# Nanobody variants against a Spirochaetota anti-sigma factor antagonist

The nanobody covers a largely helical surface on an anti-sigma factor antagonist from a Spirochaetota bacterium. One helical stretch offers a leucine beside charged side chains, another mixes small and hydrophobic residues, and a methionine lies at the edge. All structures here are computed, and every effect on binding is estimated from those models rather than measured.

Target sequence: MNIKHEIKDRVLIISIEGELISPQALDTDKHIIALIEKEKKERVIIDLTKVDFIDSTGLGILVTIRLYCKKNKILFATVGVNEKIKRTFTVTEMTSFLNIHDTIDKLL

Starting nanobody: QVQLVESGGGLVQAGGSLRLSCAASGSISSALRVGWYRQAPGKQRELVAAIFGNGFILYADSVKGRFTLSRDNAKNTVYLQMNSLKPEDTAVYYCNVVDTDSYWGQGTQVTVSS

Here is the predicted structure of the unmutated complex.
Amino acid sequence: MNIKHEIKDRVLIISIEGELISPQALDTDKHIIALIEKEKKERVIIDLTKVDFIDSTGLGILVTIRLYCKKNKILFATVGVNEKIKRTFTVTEMTSFLNIHDTIDKLL
Amino acid sequence: QVQLVESGGGLVQAGGSLRLSCAASGSISSALRVGWYRQAPGKQRELVAAIFGNGFILYADSVKGRFTLSRDNAKNTVYLQMNSLKPEDTAVYYCNVVDTDSYWGQGTQVTVSS
Repeated sequence: MNIKHEIKDRVLIISIEGELISPQALDTDKHIIALIEKEKKERVIIDLTKVDFIDSTGLGILVTIRLYCKKNKILFATVGVNEKIKRTFTVTEMTSFLNIHDTIDKLL
Repeated sequence: QVQLVESGGGLVQAGGSLRLSCAASGSISSALRVGWYRQAPGKQRELVAAIFGNGFILYADSVKGRFTLSRDNAKNTVYLQMNSLKPEDTAVYYCNVVDTDSYWGQGTQVTVSS
């Protein structure tokens, strides 16, 4: 699992590649939150385009980051969720909470 | 810093119950996430159950309907009620609290014999 970030204007884009599962996902929210605190952007986008699979650990990571952003008045969105992961979010009623969009283009 | 102390682990027969407790040295009422993870022999640490700051509760599929997560904010304590235990639930169970930082307990062993 790889994590990269880029900055476009006032947006911090965090791209995850691989599988967002244990053990690689453990403490991933801590690392991403530290990056959000360092960059101090108005909006955070989590790009899951290259994520193949998410388990309960991975879902918990996304929820934690979303709650951090809400608490700190940072705009949050998730993009690039494949159909398998979309189904997981729908079953857990997370689609609205994680602010899921098909592509990043509409958010920039 | 928050210190976390787990208790309630032990040896139990399959079909039995255990209640794990995690006592925090400070307030957990404002945490982003409070919950339990486990690490089985030869496996990696995984989420078992978590309560999030918005009140949402997430369970691993393998424990849904058998485990119940709760917390007592007045006591700064998190509980995991484990019912209908199976040998595959055998693991070290870790308490985790996340606010700006991530805090872990030392773990408590749960062993389920057949």

Numbering is sequential along each chain and follows no antibody scheme. At the start, the binder's Arg33 forms a salt bridge with target Asp29 and a hydrogen bond with target Thr64. Binder Leu32 and CDR2 lie along the target helix running from Ser56 to Lys71, while the framework covers target Ser22, Pro23, Leu26, Ser56 and Thr57. Each variant is built on the best design so far and compared with it.

## D101K/S102A

Predicted affinity decreases with D101K/S102A in CDR3. Binder position 101 has no stable contact as either aspartate or lysine, and Ala102 loses the serine's faint contact with target Asp27. Such small differences do not explain the result.

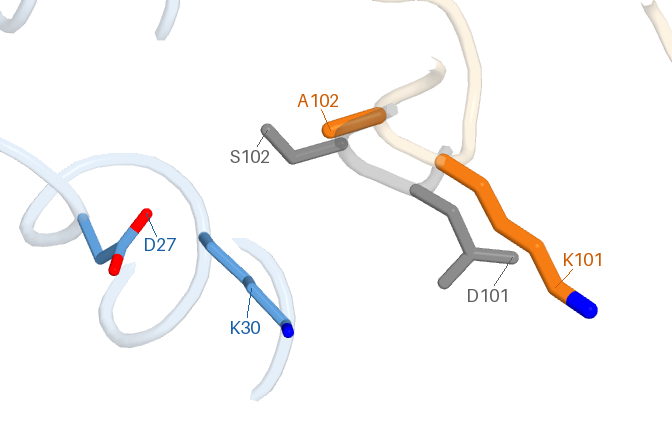
D101K and S102A near target Asp27 and Lys30, with old side chains in gray, new ones in orange and target residues in blue. These views use one predicted model apiece and draw its polar contacts as dashes; a bond that most other predictions lack is treated as absent in the text.

## F56V/T100V

The modelled interface deteriorates with F56V/T100V, and the nanobody sits differently. In CDR2, Phe56 rests on target Met94, whereas the smaller valine meets target Gly60 and Val63. In CDR3, position 100 trades a marginal contact with target Glu37 for equally marginal ones with target Arg87 and Val91. Losing the ring may loosen the original placement.

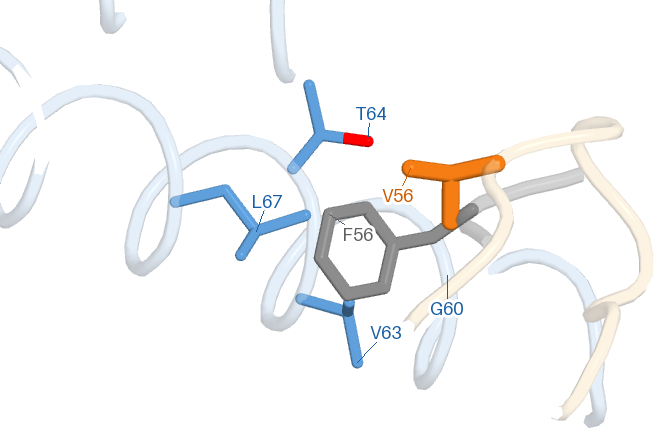
F56V near target Gly60, Val63, Thr64 and Leu67, with the old binder superposed on the new pose.

## R33S/S102T

R33S/S102T is computed to be strongly unfavorable and changes the binding orientation. The CDR1 arginine's bonds to target Asp29 and Thr64 disappear, and the short, uncharged Ser33 only grazes target Thr92. Binder residue 102 moves from the edge of target Asp27 to that of target Val91. The arginine seems the larger loss, since it made the firmer contacts.

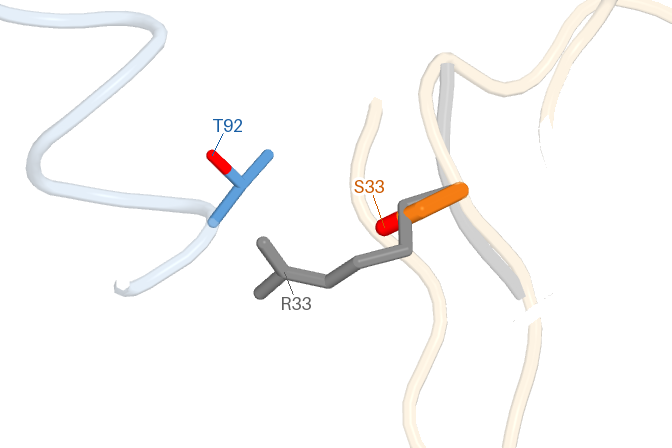
R33S and target Thr92, with the old binder superposed on the new pose.

## R33N/N54W

With R33N/N54W, the modelled interaction gets much weaker. No reliable binding arrangement emerges, so the new contacts are unknown. Asparagine lacks the charge and reach that binder Arg33 uses at target Asp29, and tryptophan adds considerable bulk where CDR2's Asn54 lies against target Leu67. Either could be responsible.

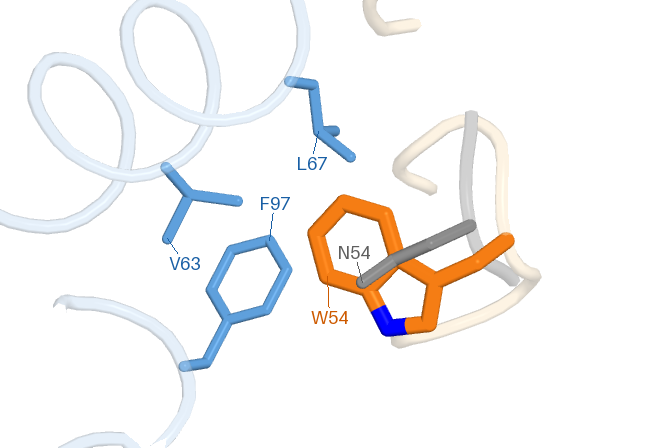
N54W near target Val63, Leu67 and Phe97, with the variant placed in the earlier design's pose.

## R33L/L58Y

The predicted effect of R33L/L58Y is negative, and the nanobody settles in another position. Leu33 cannot make the arginine's polar bonds and leans on target Thr92 instead. In CDR2, Tyr58 meets target Leu67, where the leucine covered target Ser56 and Leu59. The new packing apparently does not repay what is lost.

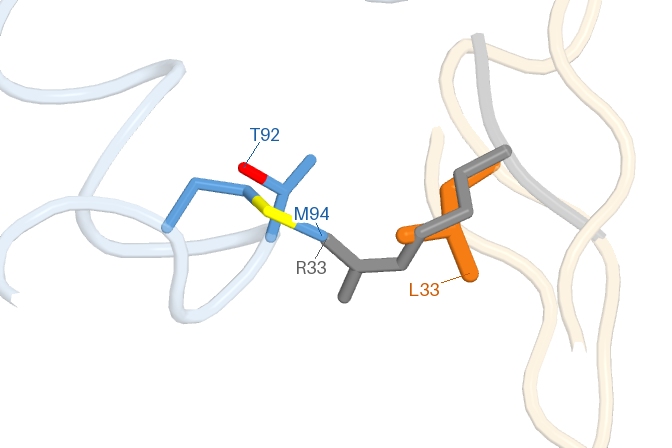
R33L near target Thr92 and Met94, with the old binder superposed on the new pose.

## R33E/V98I

Predicted affinity decreases sharply for R33E/V98I, and the model cannot place the binder reliably. In the original arrangement, Glu33 would face target Asp29 with a like charge, a plausible source of repulsion. Ile98 only modestly enlarges a CDR3 valine that brushes target Thr64.

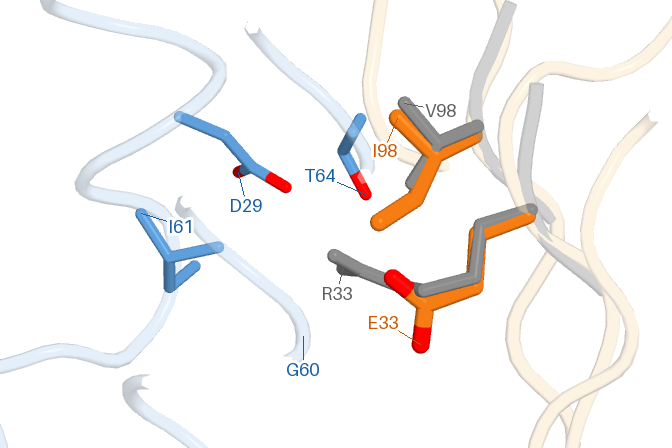
R33E and V98I near target Asp29, Gly60, Ile61 and Thr64, with the variant placed in the earlier design's pose.

## L32F/R33P

L32F/R33P in CDR1 has a large negative predicted effect and leaves the docking uncertain. Phenylalanine enlarges a side chain already fitted against target Thr64, Leu67 and Tyr68. Proline removes the arginine's salt bridge and hydrogen bond, and may also distort the binder's backbone.

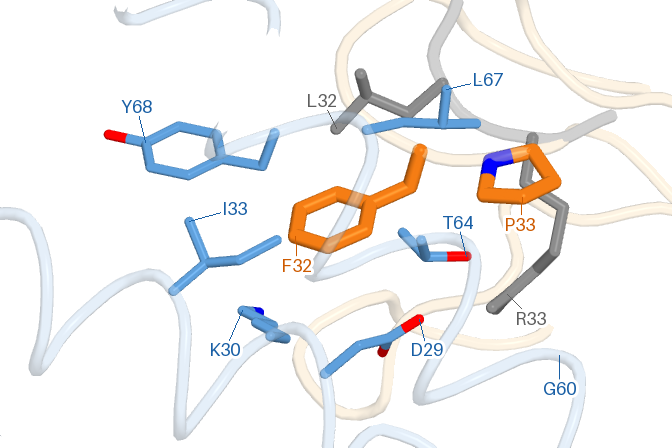
L32F and R33P near target Asp29, Thr64, Leu67 and Tyr68, with the variant placed in the earlier design's pose.

## G53M/T100K

The modelled interface improves with G53M/T100K. In CDR2, Gly53 hardly reaches target Leu67, but methionine lies against both Leu67 and Lys71 of the target. In CDR3, Lys100 turns the threonine's glancing contact with target Glu37 into a salt bridge. Added packing and charge pairing could both contribute. The two replacements are carried forward in the new best design so far.

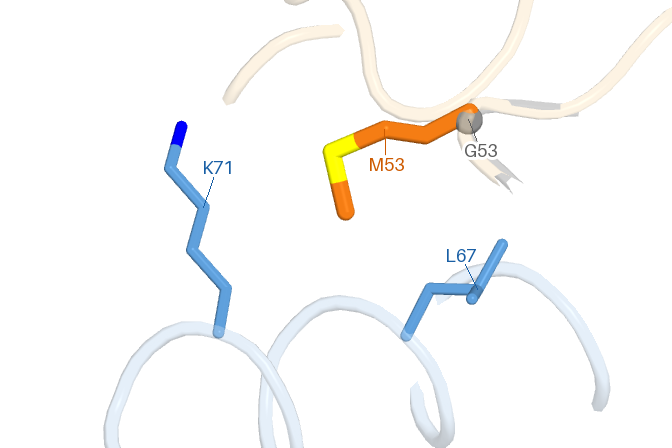
G53M beside target Leu67 and Lys71.

## F56L/L58I

Predicted affinity is essentially unchanged by F56L/L58I in CDR2. Leu56 keeps the phenylalanine's contact with target Met94 and adds target Val63. Ile58 stays on target Leu59 but lets go of target Ser56. Similar hydrophobic side chains appear to be tolerated here, at least as a pair. The best design so far stays as it is.

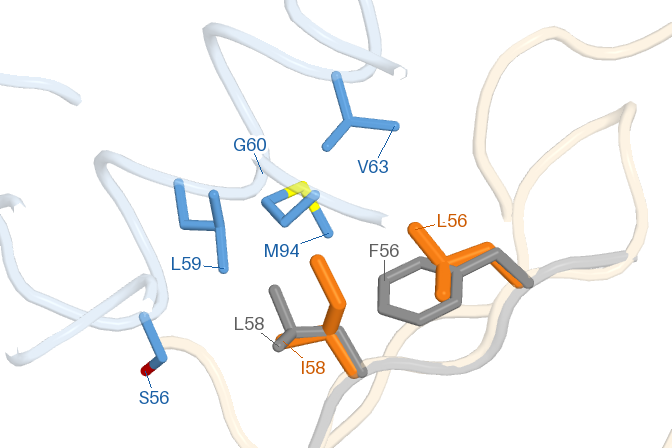
F56L and L58I near target Ser56, Leu59, Val63 and Met94.

## R33K/F56Y

The modelled interface deteriorates badly with R33K/F56Y, and no dependable pose is found. Lysine keeps the positive charge but lacks arginine's broad guanidinium group, which may be needed to engage target Asp29 and Thr64 together. Tyr56 also adds a hydroxyl to the ring that sat on target Met94, so the cause is ambiguous.

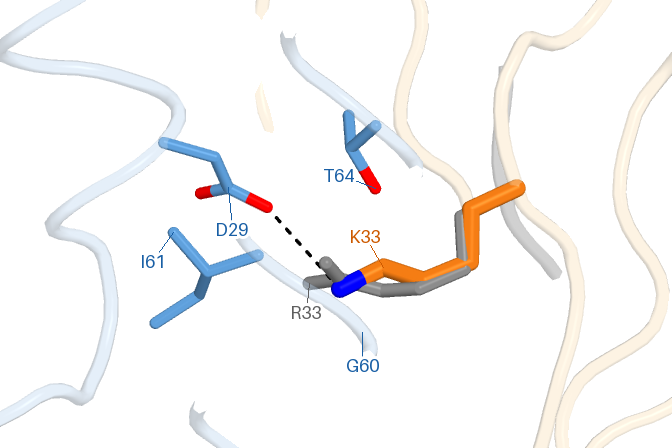
R33K near target Asp29, Gly60, Ile61 and Thr64.

## F52W/N54W

F52W/N54W is computed to be highly unfavorable, with the binder's placement unresolved. In CDR2, Phe52 normally lies across target Gly60, Val63 and Leu67, and Asn54 shares that leucine. Two tryptophans may be too bulky to lie this close to the helix.

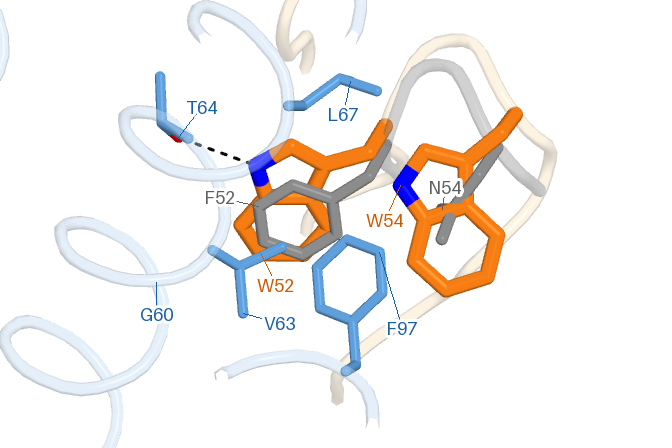
F52W and N54W near target Gly60, Val63, Thr64, Leu67 and Phe97.

## Y59N/K100Y

Y59N/K100Y makes the modelled interaction far weaker. Position 59 in CDR2 only skims target Ser56 with either side chain. Tyr100 gives up the salt bridge to target Glu37 and rests on target Tyr68, while binder Asp99 gains a salt bridge to target Lys71. These exchanges do not clearly account for so large a drop.

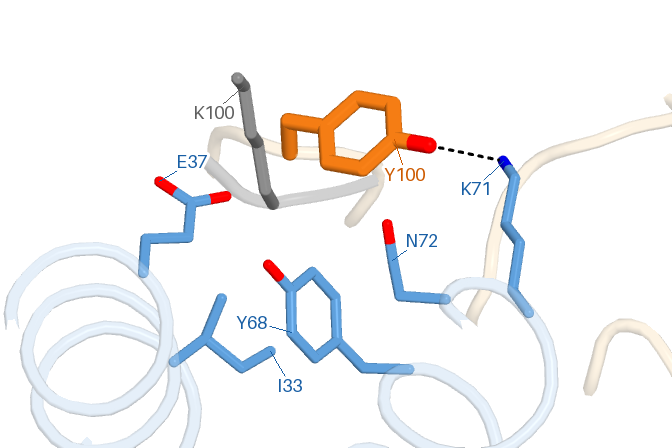
K100Y near target Ile33, Glu37, Tyr68 and Lys71.

## L58M/S102R

Predicted affinity decreases greatly with L58M/S102R. Met58 keeps target Leu59 and trades target Ser56 for Gly60. Binder Ser102, which by now hydrogen-bonds to target Asp27, becomes an arginine that forms salt bridges with target Asp27 and Asp29 and a hydrogen bond to the backbone of target Leu26.

Binder Lys100 gains packing against target Glu37, but framework Trp104 loses its contact with target Leu26. The new arginine may displace that tryptophan or compete with binder Arg33, so extra salt bridges need not mean a better model.

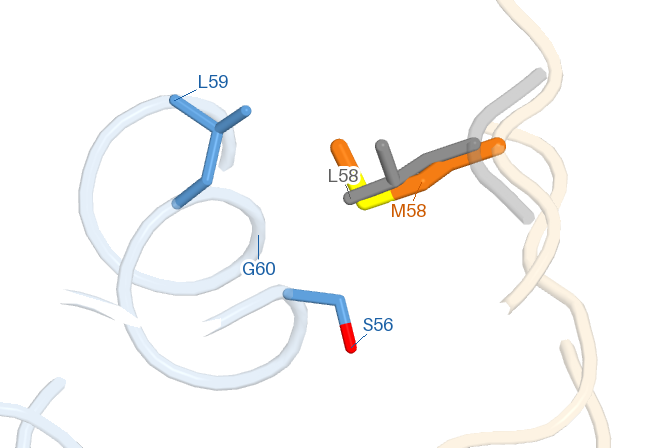
L58M near target Ser56, Leu59 and Gly60.

## R33H/L58I

The predicted effect of R33H/L58I is strongly negative, and the model finds no settled complex. Ile58 was tolerated alongside Leu56, which points toward His33. Shorter than arginine and mostly uncharged, histidine is probably unable to link target Asp29 and Thr64.

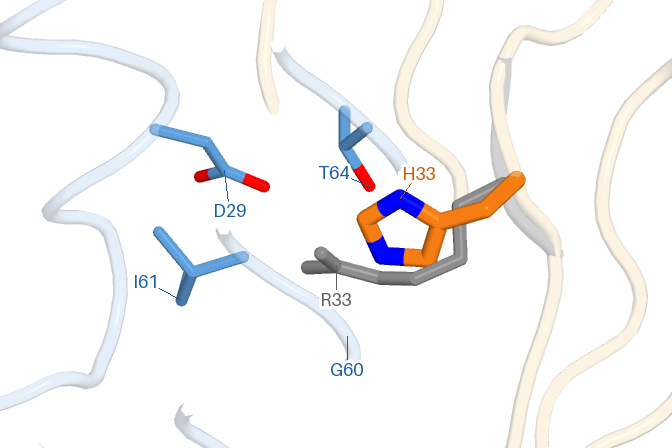
R33H near target Asp29, Gly60, Ile61 and Thr64, with the variant placed in the earlier design's pose.

## L32F/K100Y

With L32F/K100Y, the modelled interface deteriorates severely. Phe32 retains the leucine's contacts with target Thr64, Leu67 and Tyr68 and adds target Lys71. Tyr100 again leaves target Glu37 for Tyr68, and binder Asp101 gains a salt bridge to target Lys30. Both variants with Tyr100 fare poorly, suggesting that the ring is ill suited here, although neither tests it alone.

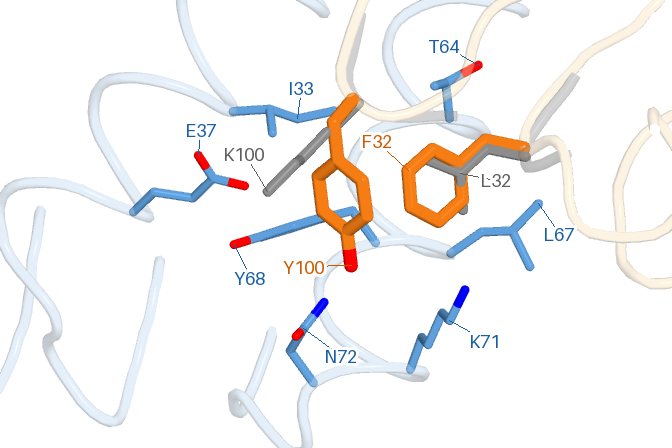
L32F and K100Y near target Glu37, Thr64, Leu67, Tyr68 and Lys71.

## F52Y/F56G

The modelled interaction gets much weaker with F52Y/F56G. Tyr52 covers the same target residues as phenylalanine, Gly60, Val63 and Leu67, while Gly56 has no side chain to reach target Met94. The lost packing is a likely cost, and placing a hydroxyl against a nonpolar patch may be another.

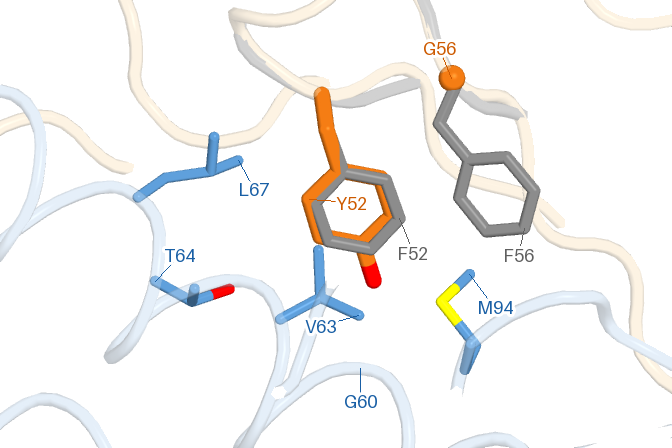
F52Y and F56G near target Gly60, Val63, Leu67 and Met94.

## F56D/S102G

F56D/S102G is computed to be unfavorable. The charged Asp56 abandons the hydrophobic contact with target Met94 and finds no lasting partner. Gly102 loses the hydrogen bond to target Asp27 and merely brushes target Lys30. Each replacement removes an interaction, so both may contribute.

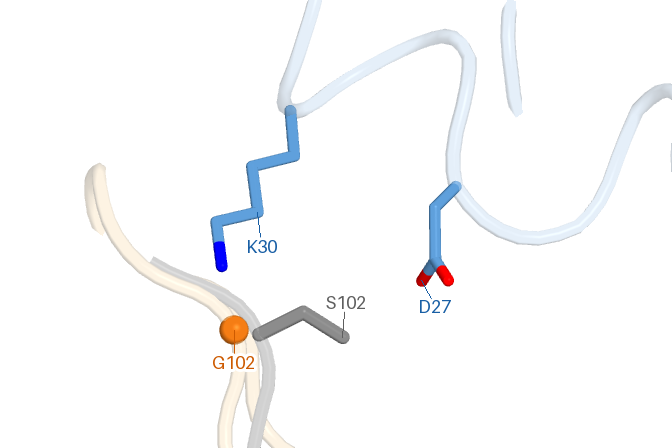
S102G near target Asp27 and Lys30.

## V98Y/S102N

Predicted affinity increases with V98Y/S102N in CDR3. Val98 only grazes target Asp29 and Thr64, whereas tyrosine packs against both and extends to target Lys30 and Ile33, apparently filling space between the helices. Asn102 preserves the hydrogen bond to target Asp27.

Elsewhere, binder Leu47 gains a backbone hydrogen bond to target Ser56, and binder Asp101 forms a salt bridge with target Lys30. The bridge from binder Lys100 to target Glu37 is lost, so it seems dispensable in this setting. Both replacements are carried forward.

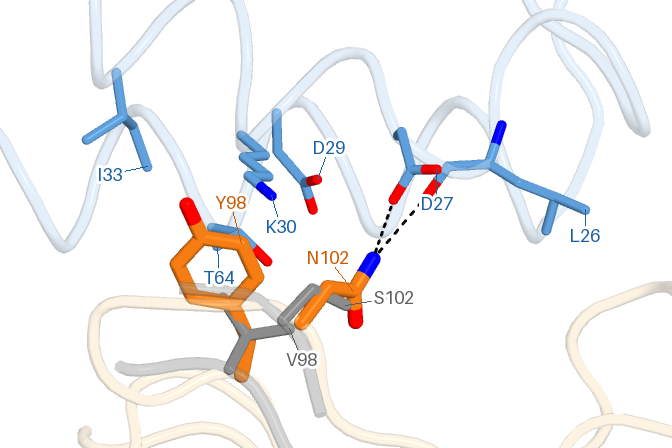
V98Y and S102N near target Asp27, Asp29, Lys30, Ile33 and Thr64.

## S30Y/L58T

S30Y/L58T has a large negative predicted effect. Position 30 in CDR1 remains at the fringe of target Lys71 despite the added ring. The smaller, polar Thr58 nearly loses touch with target Leu59, and framework Leu47 loses its backbone hydrogen bonds to target Ser56 and Thr57. Binder Leu58 may help seat this part of the framework.

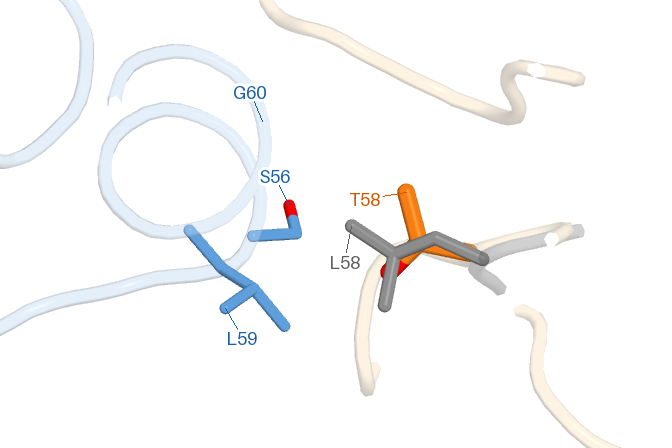
L58T near target Ser56, Leu59 and Gly60.

## The resulting design and the target's preferences

The best design overall carries G53M/V98Y/T100K/S102N. Its modelled interaction is much stronger than that of the starting nanobody, and its interface is predicted with confidence.

Final nanobody: QVQLVESGGGLVQAGGSLRLSCAASGSISSALRVGWYRQAPGKQRELVAAIFMNGFILYADSVKGRFTLSRDNAKNTVYLQMNSLKPEDTAVYYCNVYDKDNYWGQGTQVTVSS

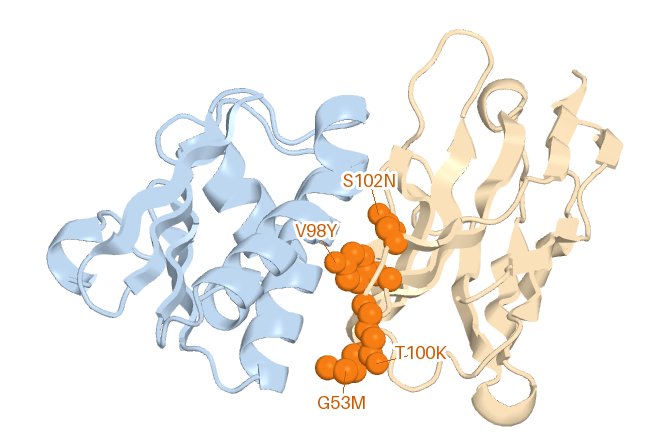
The final complex, with the target in pale blue, the binder in pale orange and side chains that differ from the start as orange spheres.

The predictions favor arginine at binder position 33, linking target Asp29 and Thr64. Every variant without it fares worse and has a shifted or uncertain pose, although each also contains another replacement.

Around it, the models favor moderately sized hydrophobic side chains on the binder: Leu32 and Phe52 along the helix bearing target Leu67, phenylalanine or leucine at 56 on target Met94, and leucine or isoleucine at 58 on target Leu59. The framework completes the interface, with binder Tyr37, Arg45 and Trp104 on target Leu26 and the backbone of binder Leu47 bonded to target Ser56 and Thr57.

The predicted gains come with larger side chains where the binder had little contact, Met53 toward target Lys71 and Tyr98 between the helices, though neither is tested alone. In CDR3, a small polar residue at 102 suits target Asp27, and Asp101 complements target Lys30. The predictions argue against paired tryptophans at binder positions 52 and 54, glycine or aspartate at 56, threonine at 58, tyrosine at 100 and arginine at 102, and against new contacts that come at the expense of the framework's hold.